Engineer: The target is an Lrp/AsnC family transcriptional regulator from Alphaproteobacteria: MPDPACPGAVERNFVQLDKRDLKILHELQADNTITYRELANRVALSPSACVARVKQLEDQGYILGYHAAIAIERVRPTFVMVAEVSMASHVPDDLAQFDALLISMPEVIEVLRVNGPFDYIVKFLLSDVREWQGFAHRLLAPQNRVEKMVSHVVMQELKPFRGYPIPQR

The starting antibody Fv, with its heavy chain (HC) and light chain (LC) each numbered sequentially, is: VH: EVQLVQSGAEVKKPGASVKVSCKASGYTSNLLNMHWVRQAPGQGLEWIGGIITTIGSTIYRRKFQGRVTMTADTSTSTVYMELSSLRSEDTAVYYCARRSITFLDYWGQGTLVTVSS VL: DVQVTQSPSSLSASVGDRVTITCRSSQSLQNSKGYNLLSWYLHKPGKAPQLLIYEASLRASGVPDRFSGSGSGTDFTLTISSLQPEDFATYYCMQIFTPRLTFGQGTKVEIK

Co-folded model of the target and the binder:
Amino acid sequence: MPDPACPGAVERNFVQLDKRDLKILHELQADNTITYRELANRVALSPSACVARVKQLEDQGYILGYHAAIAIERVRPTFVMVAEVSMASHVPDDLAQFDALLISMPEVIEVLRVNGPFDYIVKFLLSDVREWQGFAHRLLAPQNRVEKMVSHVVMQELKPFRGYPIPQR
Amino acid sequence: EVQLVQSGAEVKKPGASVKVSCKASGYTSNLLNMHWVRQAPGQGLEWIGGIITTIGSTIYRRKFQGRVTMTADTSTSTVYMELSSLRSEDTAVYYCARRSITFLDYWGQGTLVTVSS
Amino acid sequence: DVQVTQSPSSLSASVGDRVTITCRSSQSLQNSKGYNLLSWYLHKPGKAPQLLIYEASLRASGVPDRFSGSGSGTDFTLTISSLQPEDFATYYCMQIFTPRLTFGQGTKVEIK
């Protein structure tokens, strides 16, 4: 997939990653508590070769970080909403202001700017419906230039995000 | 290769605060999990805390809890450590270091912070 | 918190000597797969610490063969088989098993 921040870039450097690099990415995504000894064993490299490859993947930005997967519903009350948001203004500065607002809100756990009949798909993690009502009123305040917001209560998350499919060679 | 470049030496009075920066340069802006370690004169290395730079999650040595704040600006590939209510025993060289799975791989050059009246 | 204790705190040695430094942890540093999350660093005045050994016994890139690490669980050893002039420094073990990292107190290796 081309990098959208680089206009005119047609070809990505996928060929620069070899099959062992791809397997390293697969194993690290699956187990963030892995050691270099275990990783090296799984990818059939010496520990020193594995360290060198992982450092290169980190240095070049293929690995963005290491995170635990949290069963948040076991930690706190959860009320999940997904909203389709249409803006009254599509002036770039107005959209940038709304982008910044959404990004600043900890209750907003995912924001996608999309093409089509809506401008945004936004996912919220809240405690209950009363918190949603207050939050929705804040988003619908006239200064935010929201034309329409269609909200959906998430009844069940059938396939939560568990990582990316890493190509095999 | 990544280089971690820290801000310059600081002289502070007791009770003041200091904010030390650590910027990644070279091939990439990726900070990953960053840690701060200090060495006071005549003393050993002392871990202060760490930050997961993509989400801003921090963990501090209990001794520093309440006096230290670590932050990250991923857009500039920079982490900061702020230590408040400085005392003479906080005089030390402060290092940033990046964690790579089971070790600290890149280290900054160190920043001398001197606390004197 | 995990306590990590080095011994000795200092030692005097001559070029060519075999040097042994020990590191003891208050709890096992071995993960569920049997791997030990202990590293060794060298620190010279005016320089940043330098990684020598990771995962108890793996030598970092560019570290000479005279450096070796051993041990498991709570007891670890750094050995310098034949001390060289550039090896006079302070050595630290560090546990990375828990989210709060812990350095040993350090072992200063001085010329006799």

Analyst: All structures and effects here come from comparing computed predictions, and none is measured.

Engineer: The first design is LC E55L. What does that glutamate touch, and how does leucine fare?

Analyst: LC E55, in CDR-L2, rests against target T35 and Y36 and hydrogen-bonds to the backbone of Y36 and R37. With leucine, predicted affinity falls sharply, so the start remains the incumbent. No reliable binding pose emerges, probably because a hydrocarbon side chain cannot accept hydrogen bonds from the target backbone.

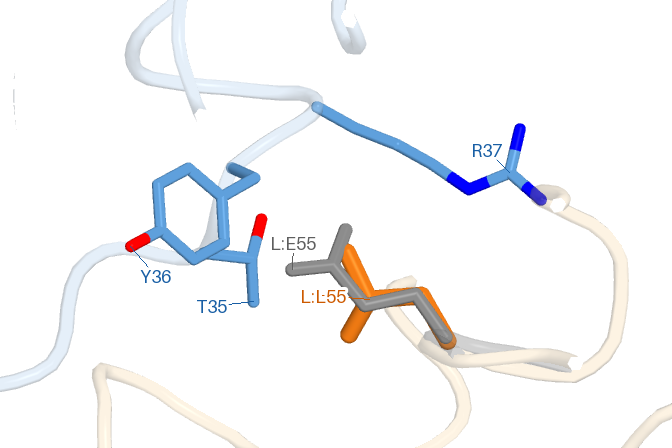
LC E55L is laid onto the earlier pose beside target T35, Y36 and R37, with the old side chain gray, the new one orange and target residues blue. Dashes in these pictures mark polar contacts in a single prediction; the text counts only contacts that most of the models share.

Engineer: What about LC Y35K, in CDR-L1?

Analyst: The tyrosine lies across target T35, R37 and E38. The calculation strongly disfavors lysine and cannot place the antibody with confidence. Although lysine might pair with target E38, it would also bring positive charge near R37, and it likely makes a poor substitute for the broad ring.

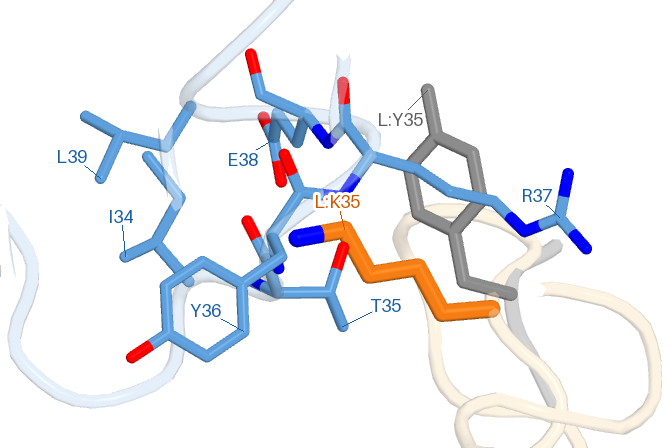
LC Y35K is overlaid on the earlier pose, with target residues I34 through L39.

Engineer: How does HC T54S/LC L58I compare?

Analyst: HC T54, in CDR-H2, hydrogen-bonds to target H67, while LC L58, in CDR-L2, contacts target R37 and P47. Predicted affinity is essentially unchanged, and the incumbent stays. Serine only grazes target L64, G65 and H67, and isoleucine keeps the leucine's partners. This suggests that the threonine's hydrogen bond contributes little, though neither mutation is seen alone.

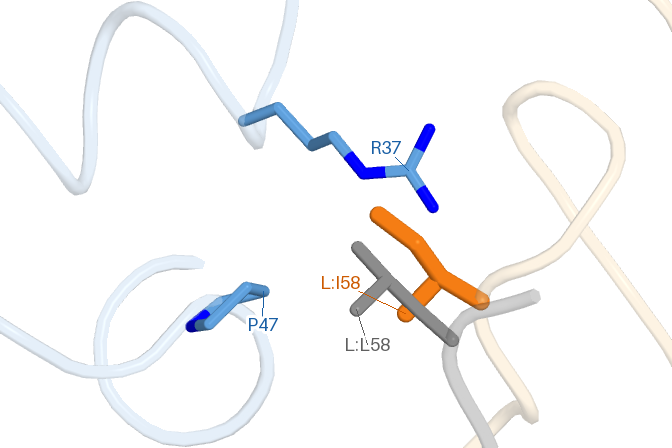
LC L58I appears with target R37 and P47.

Engineer: What happens with HC S100M/I101E, in CDR-H3?

Analyst: The serine hydrogen-bonds to target Y36 and E58, and the isoleucine leans on Y36. The predicted effect is strongly negative, with no dependable pose. Methionine may crowd a small polar site, and glutamate may bury a charge against the aromatic ring. Either or both could be responsible.

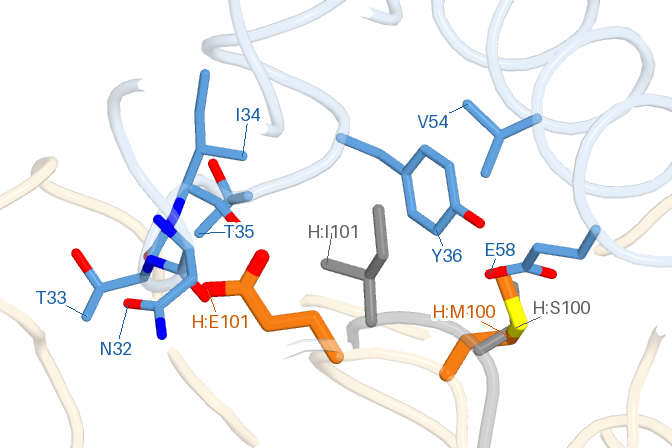
HC S100M/I101E is laid onto the earlier pose, near target residues including T35, Y36, V54 and E58.

Engineer: And LC L58V by itself?

Analyst: The leucine spans target R37 and P47. With valine, predicted affinity falls. The shorter side chain keeps R37 but loses P47, and a new salt bridge from LC E55 to target R37 does not make up the difference. Reaching the proline appears to matter.

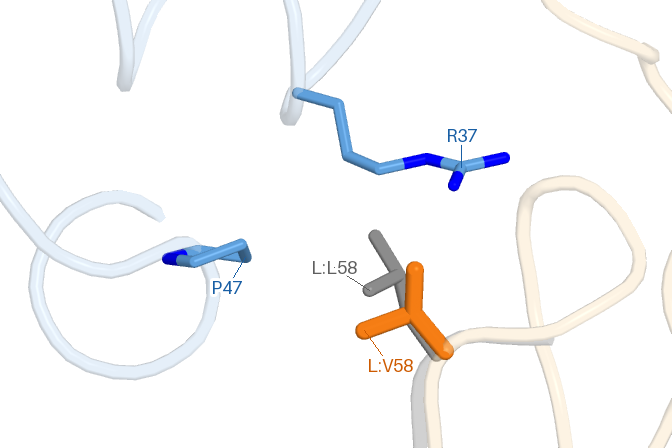
LC L58V is shown beside target R37 and P47.

Engineer: What does HC T102A do?

Analyst: This CDR-H3 threonine sits against target T35. Alanine is heavily disfavored by the calculation, and the binding pose becomes uncertain. That modest contact hardly explains so large an effect, so the threonine may also help shape the loop.

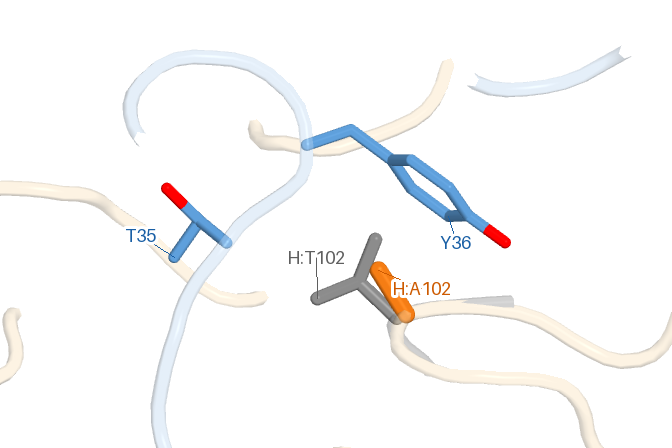
HC T102A is shown with target T35 and Y36.

Engineer: How about HC Y27A, in CDR-H1?

Analyst: The tyrosine makes only glancing contact with target D59. The predicted effect is neutral, and the mutation is not kept. Alanine brushes the same residue, suggesting that the ring adds little to this interface.

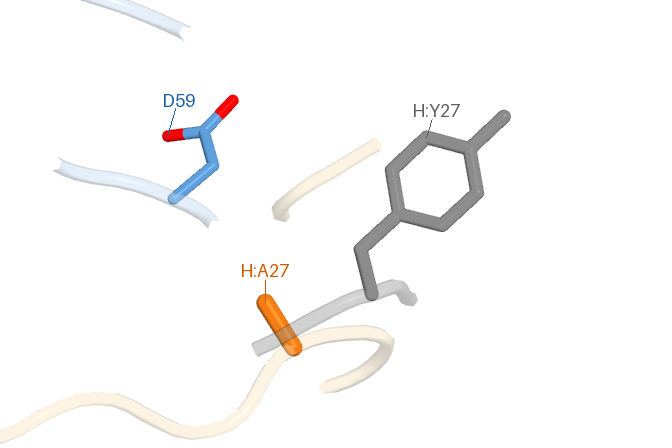
HC Y27A appears next to target D59.

Engineer: What comes of HC D105A, in CDR-H3?

Analyst: The aspartate touches target K55 and lies close to the similarly charged E58. Predicted affinity rises, and this design becomes the incumbent. Alanine has no consistent target contact here. HC T28 also loses its contacts with target D59, and HC N30 its hydrogen bond to the backbone of target E58. Relief of charge repulsion plausibly outweighs those losses.

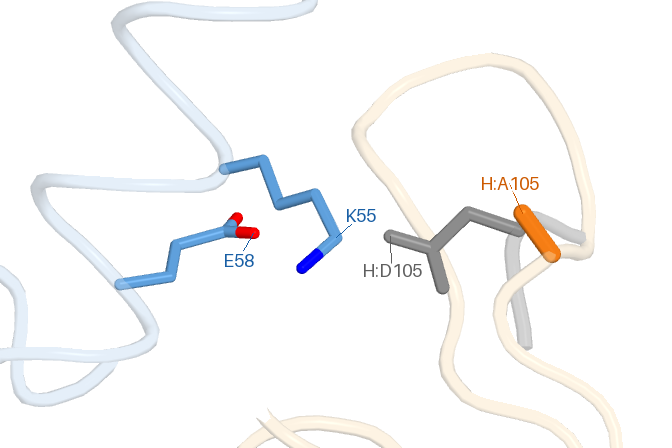
HC D105A is shown with target K55 and E58.

Engineer: On that background, what does HC I101L do?

Analyst: The isoleucine contacts target Y36. Predicted affinity holds about level, so the incumbent is retained. Leucine reaches target L28 as well as Y36, and hydrogen bonds form from HC N30 to the target E58 backbone and from HC T54 to target H67. However, HC L32 loses touch with target L64, and the changes may offset one another.

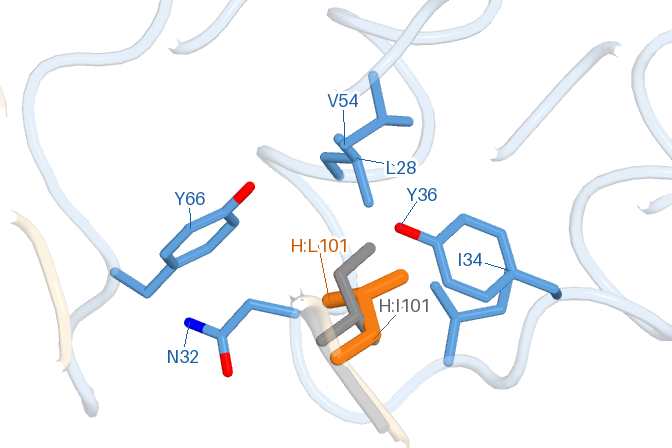
HC I101L is drawn among target L28, N32, I34, Y36, V54 and Y66.

Engineer: What about HC R99E/LC Y54K?

Analyst: HC R99, in CDR-H3, scarcely reaches target E58, while the framework residue LC Y54 lies against target Y36 and V51. Predicted affinity drops steeply, and no trustworthy pose remains. Lysine probably suits that nonpolar patch poorly, and glutamate could repel target E58, but the pair does not separate these explanations.

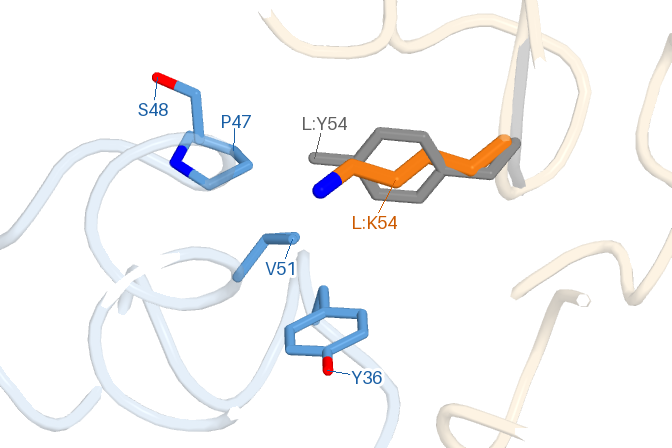
LC Y54K is overlaid on the earlier pose beside target Y36, P47, S48 and V51.

Engineer: How does HC N33R/F103I fare?

Analyst: HC N33, in CDR-H1, has no stable target partner, and HC F103, in CDR-H3, contacts target Y36 and V51. The calculation favors the pair, which joins HC D105A in the incumbent. Arginine reaches target Y66, while isoleucine keeps only Y36. HC T28 regains its hydrogen bond to the target D59 backbone, and HC S100 gains hydrogen bonds to target Y36 and E58. The long arginine may extend the interface, and the smaller isoleucine may let CDR-H3 settle, but neither can be credited alone.

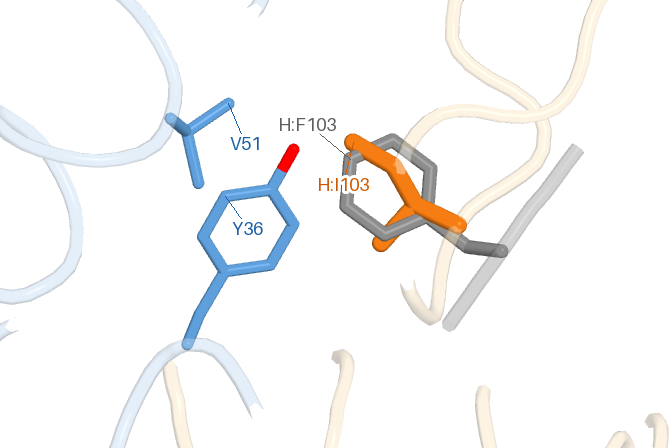
HC F103I appears with target Y36 and V51.

Engineer: What is the effect of HC R98N?

Analyst: This CDR-H3 arginine forms salt bridges with target E58 and D59. The predicted effect is negative, so arginine stays. Asparagine makes no lasting target contact, although HC L32 picks up target I63. A short, neutral side chain presumably lacks both the reach and the charge for this acidic stretch of helix.

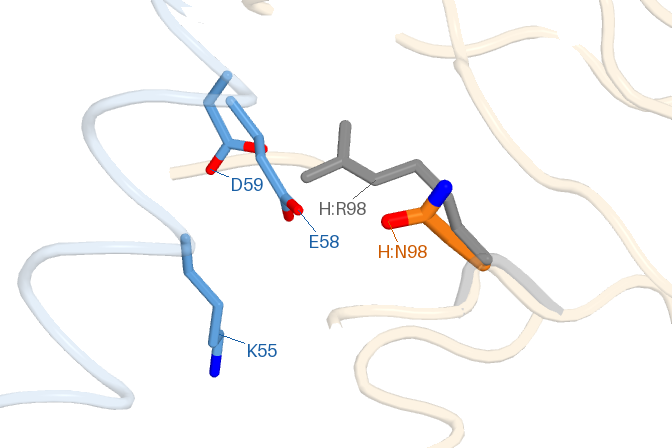
HC R98N is shown near target K55, E58 and D59.

Engineer: And LC E55W?

Analyst: The glutamate still contacts target T35 and Y36 and bonds to the backbone of Y36 and R37. Tryptophan is strongly disfavored by the calculation, leaving the pose unresolved. Since leucine behaves likewise, losing the carboxylate's hydrogen bonds is the likely common cause, perhaps compounded here by bulk.

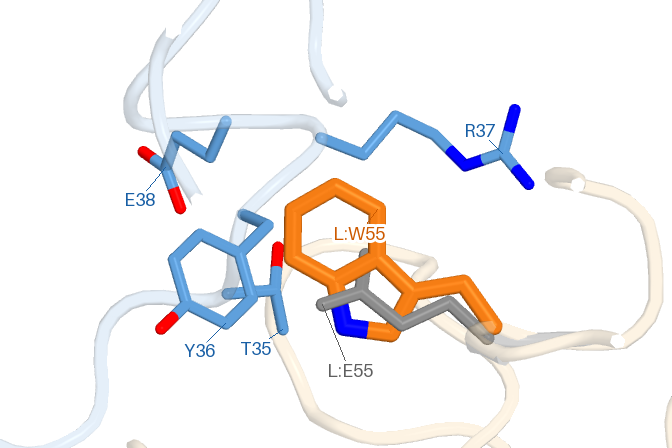
LC E55W is laid onto the earlier pose with target T35, Y36, R37 and E38.

Engineer: What happens with HC S100K/LC L58Y?

Analyst: HC S100 hydrogen-bonds to target Y36 and E58, and LC L58 rests on target R37 and P47. Predicted affinity falls a long way, and the complex has no convincing arrangement. Lysine might complement target E58 in charge, yet it may be too long for the serine's site, as methionine may be. The tyrosine could contribute too.

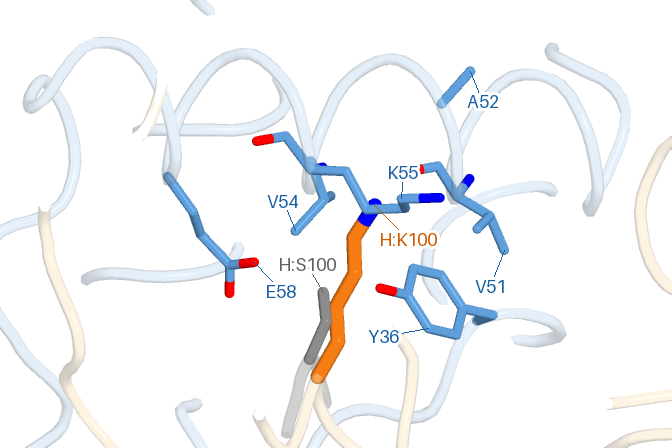
HC S100K is overlaid on the earlier pose among target Y36, V51, A52, V54, K55 and E58.

Engineer: How does HC I55L/LC L58Y compare with the incumbent?

Analyst: HC I55, in CDR-H2, only skims target H67, and LC L58 again meets target R37 and P47. The predicted effect is negative, and neither mutation is kept. The new leucine settles against target H67, the tyrosine retains R37 and P47 while adding a hydrogen bond to R37, and HC N30 gains contact with target L64. These contacts do not explain the decline. It is milder than in the previous design, which hints that HC S100K does harm there.

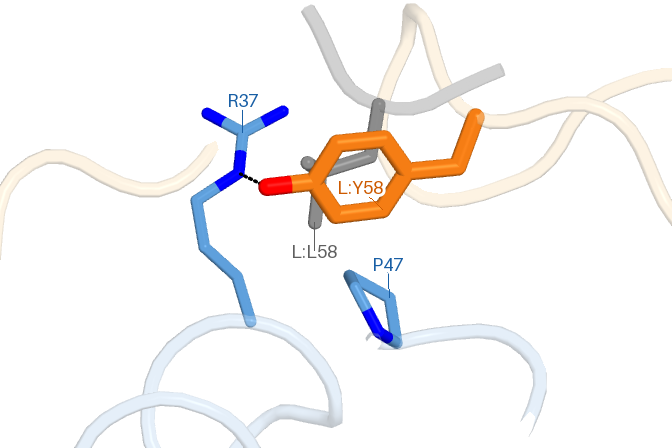
LC L58Y is drawn beside target R37 and P47.

Engineer: What about HC T54D/I101L?

Analyst: In the incumbent, HC T54 lightly brushes target L64 and H67, and HC I101 contacts target T35, Y36 and V54. Predicted affinity rises, and both mutations are carried forward. Aspartate hydrogen-bonds to target H67, while leucine nestles among target L28, Y36, V54 and Y66. HC I101L alone is neutral on an earlier background, so the gain may come from the aspartate, from the combination, or from leucine fitting better alongside HC N33R/F103I.

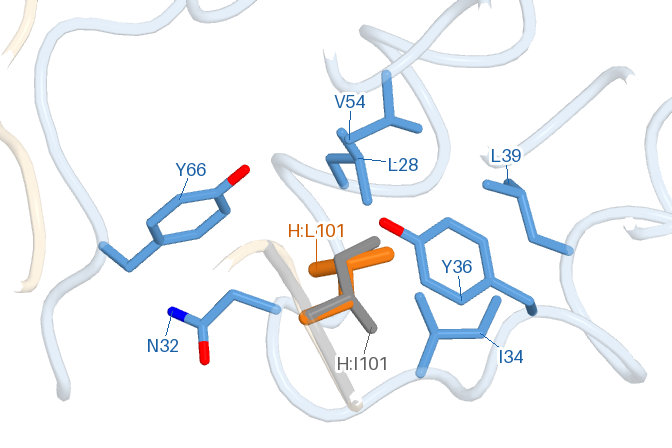
HC I101L is shown among target L28, N32, I34, Y36, L39, V54 and Y66.

Engineer: What does LC K33R do, in CDR-L1?

Analyst: The lysine forms a salt bridge with target E38 and sits near the positive R42. The calculation has no real preference, so lysine stays. Arginine keeps the same attraction and the same like-charged neighbor, suggesting that the two are interchangeable here.

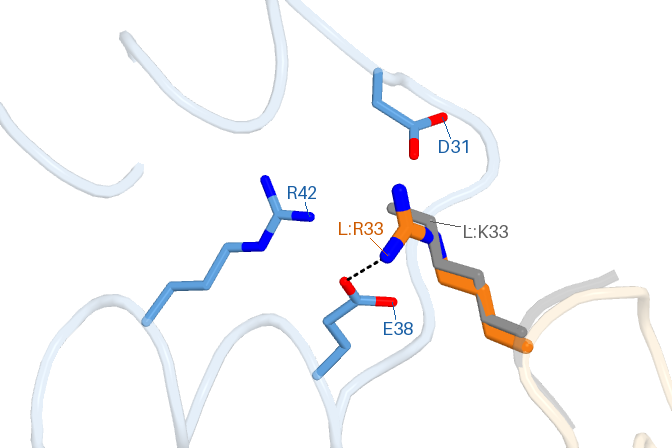
LC K33R appears with target D31, E38 and R42.

Engineer: Which design ranks highest overall?

Analyst: The one carrying HC N33R/T54D/I101L/F103I/D105A, with LC unchanged. Its predicted affinity is far above that of the start, and its interface is modelled with confidence. Its sequence is: VH: EVQLVQSGAEVKKPGASVKVSCKASGYTSNLLRMHWVRQAPGQGLEWIGGIITDIGSTIYRRKFQGRVTMTADTSTSTVYMELSSLRSEDTAVYYCARRSLTILAYWGQGTLVTVSS VL: DVQVTQSPSSLSASVGDRVTITCRSSQSLQNSKGYNLLSWYLHKPGKAPQLLIYEASLRASGVPDRFSGSGSGTDFTLTISSLQPEDFATYYCMQIFTPRLTFGQGTKVEIK

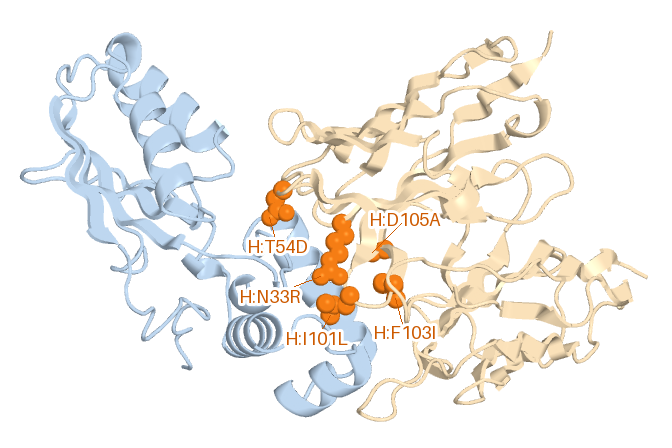
The whole final complex shows the target in pale blue and the binder in pale orange, with side chains that differ from the start as orange spheres.

Engineer: What does this target want from a binder?

Analyst: The predictions favor a close fit around target T35 through E38. On LC, that means glutamate at 55 to accept backbone hydrogen bonds, tyrosine at 35 and probably at 54 for broad packing, and leucine or isoleucine at 58 to reach target P47. On HC, they favor threonine at 102 and, judging from paired mutations, a small polar residue at 100 with aliphatic side chains at 101 and 103 around target Y36.

Facing target E58 and D59, the calculation prefers arginine at HC 98 and alanine over aspartate at HC 105. Toward target Y66 and H67, it favors arginine at HC 33 and aspartate at HC 54, though each is supported only as part of a pair. HC 27 tolerates alanine, and LC 33 accepts lysine or arginine.

The predictions argue against hydrophobic replacements for LC E55, lysine in place of the contacting LC tyrosines, and shortening HC R98, HC T102 or LC L58. With less certainty, they also discourage long side chains at HC 100, negative charge at HC 99 or 101, and tyrosine at LC 58, even though it adds a modelled hydrogen bond.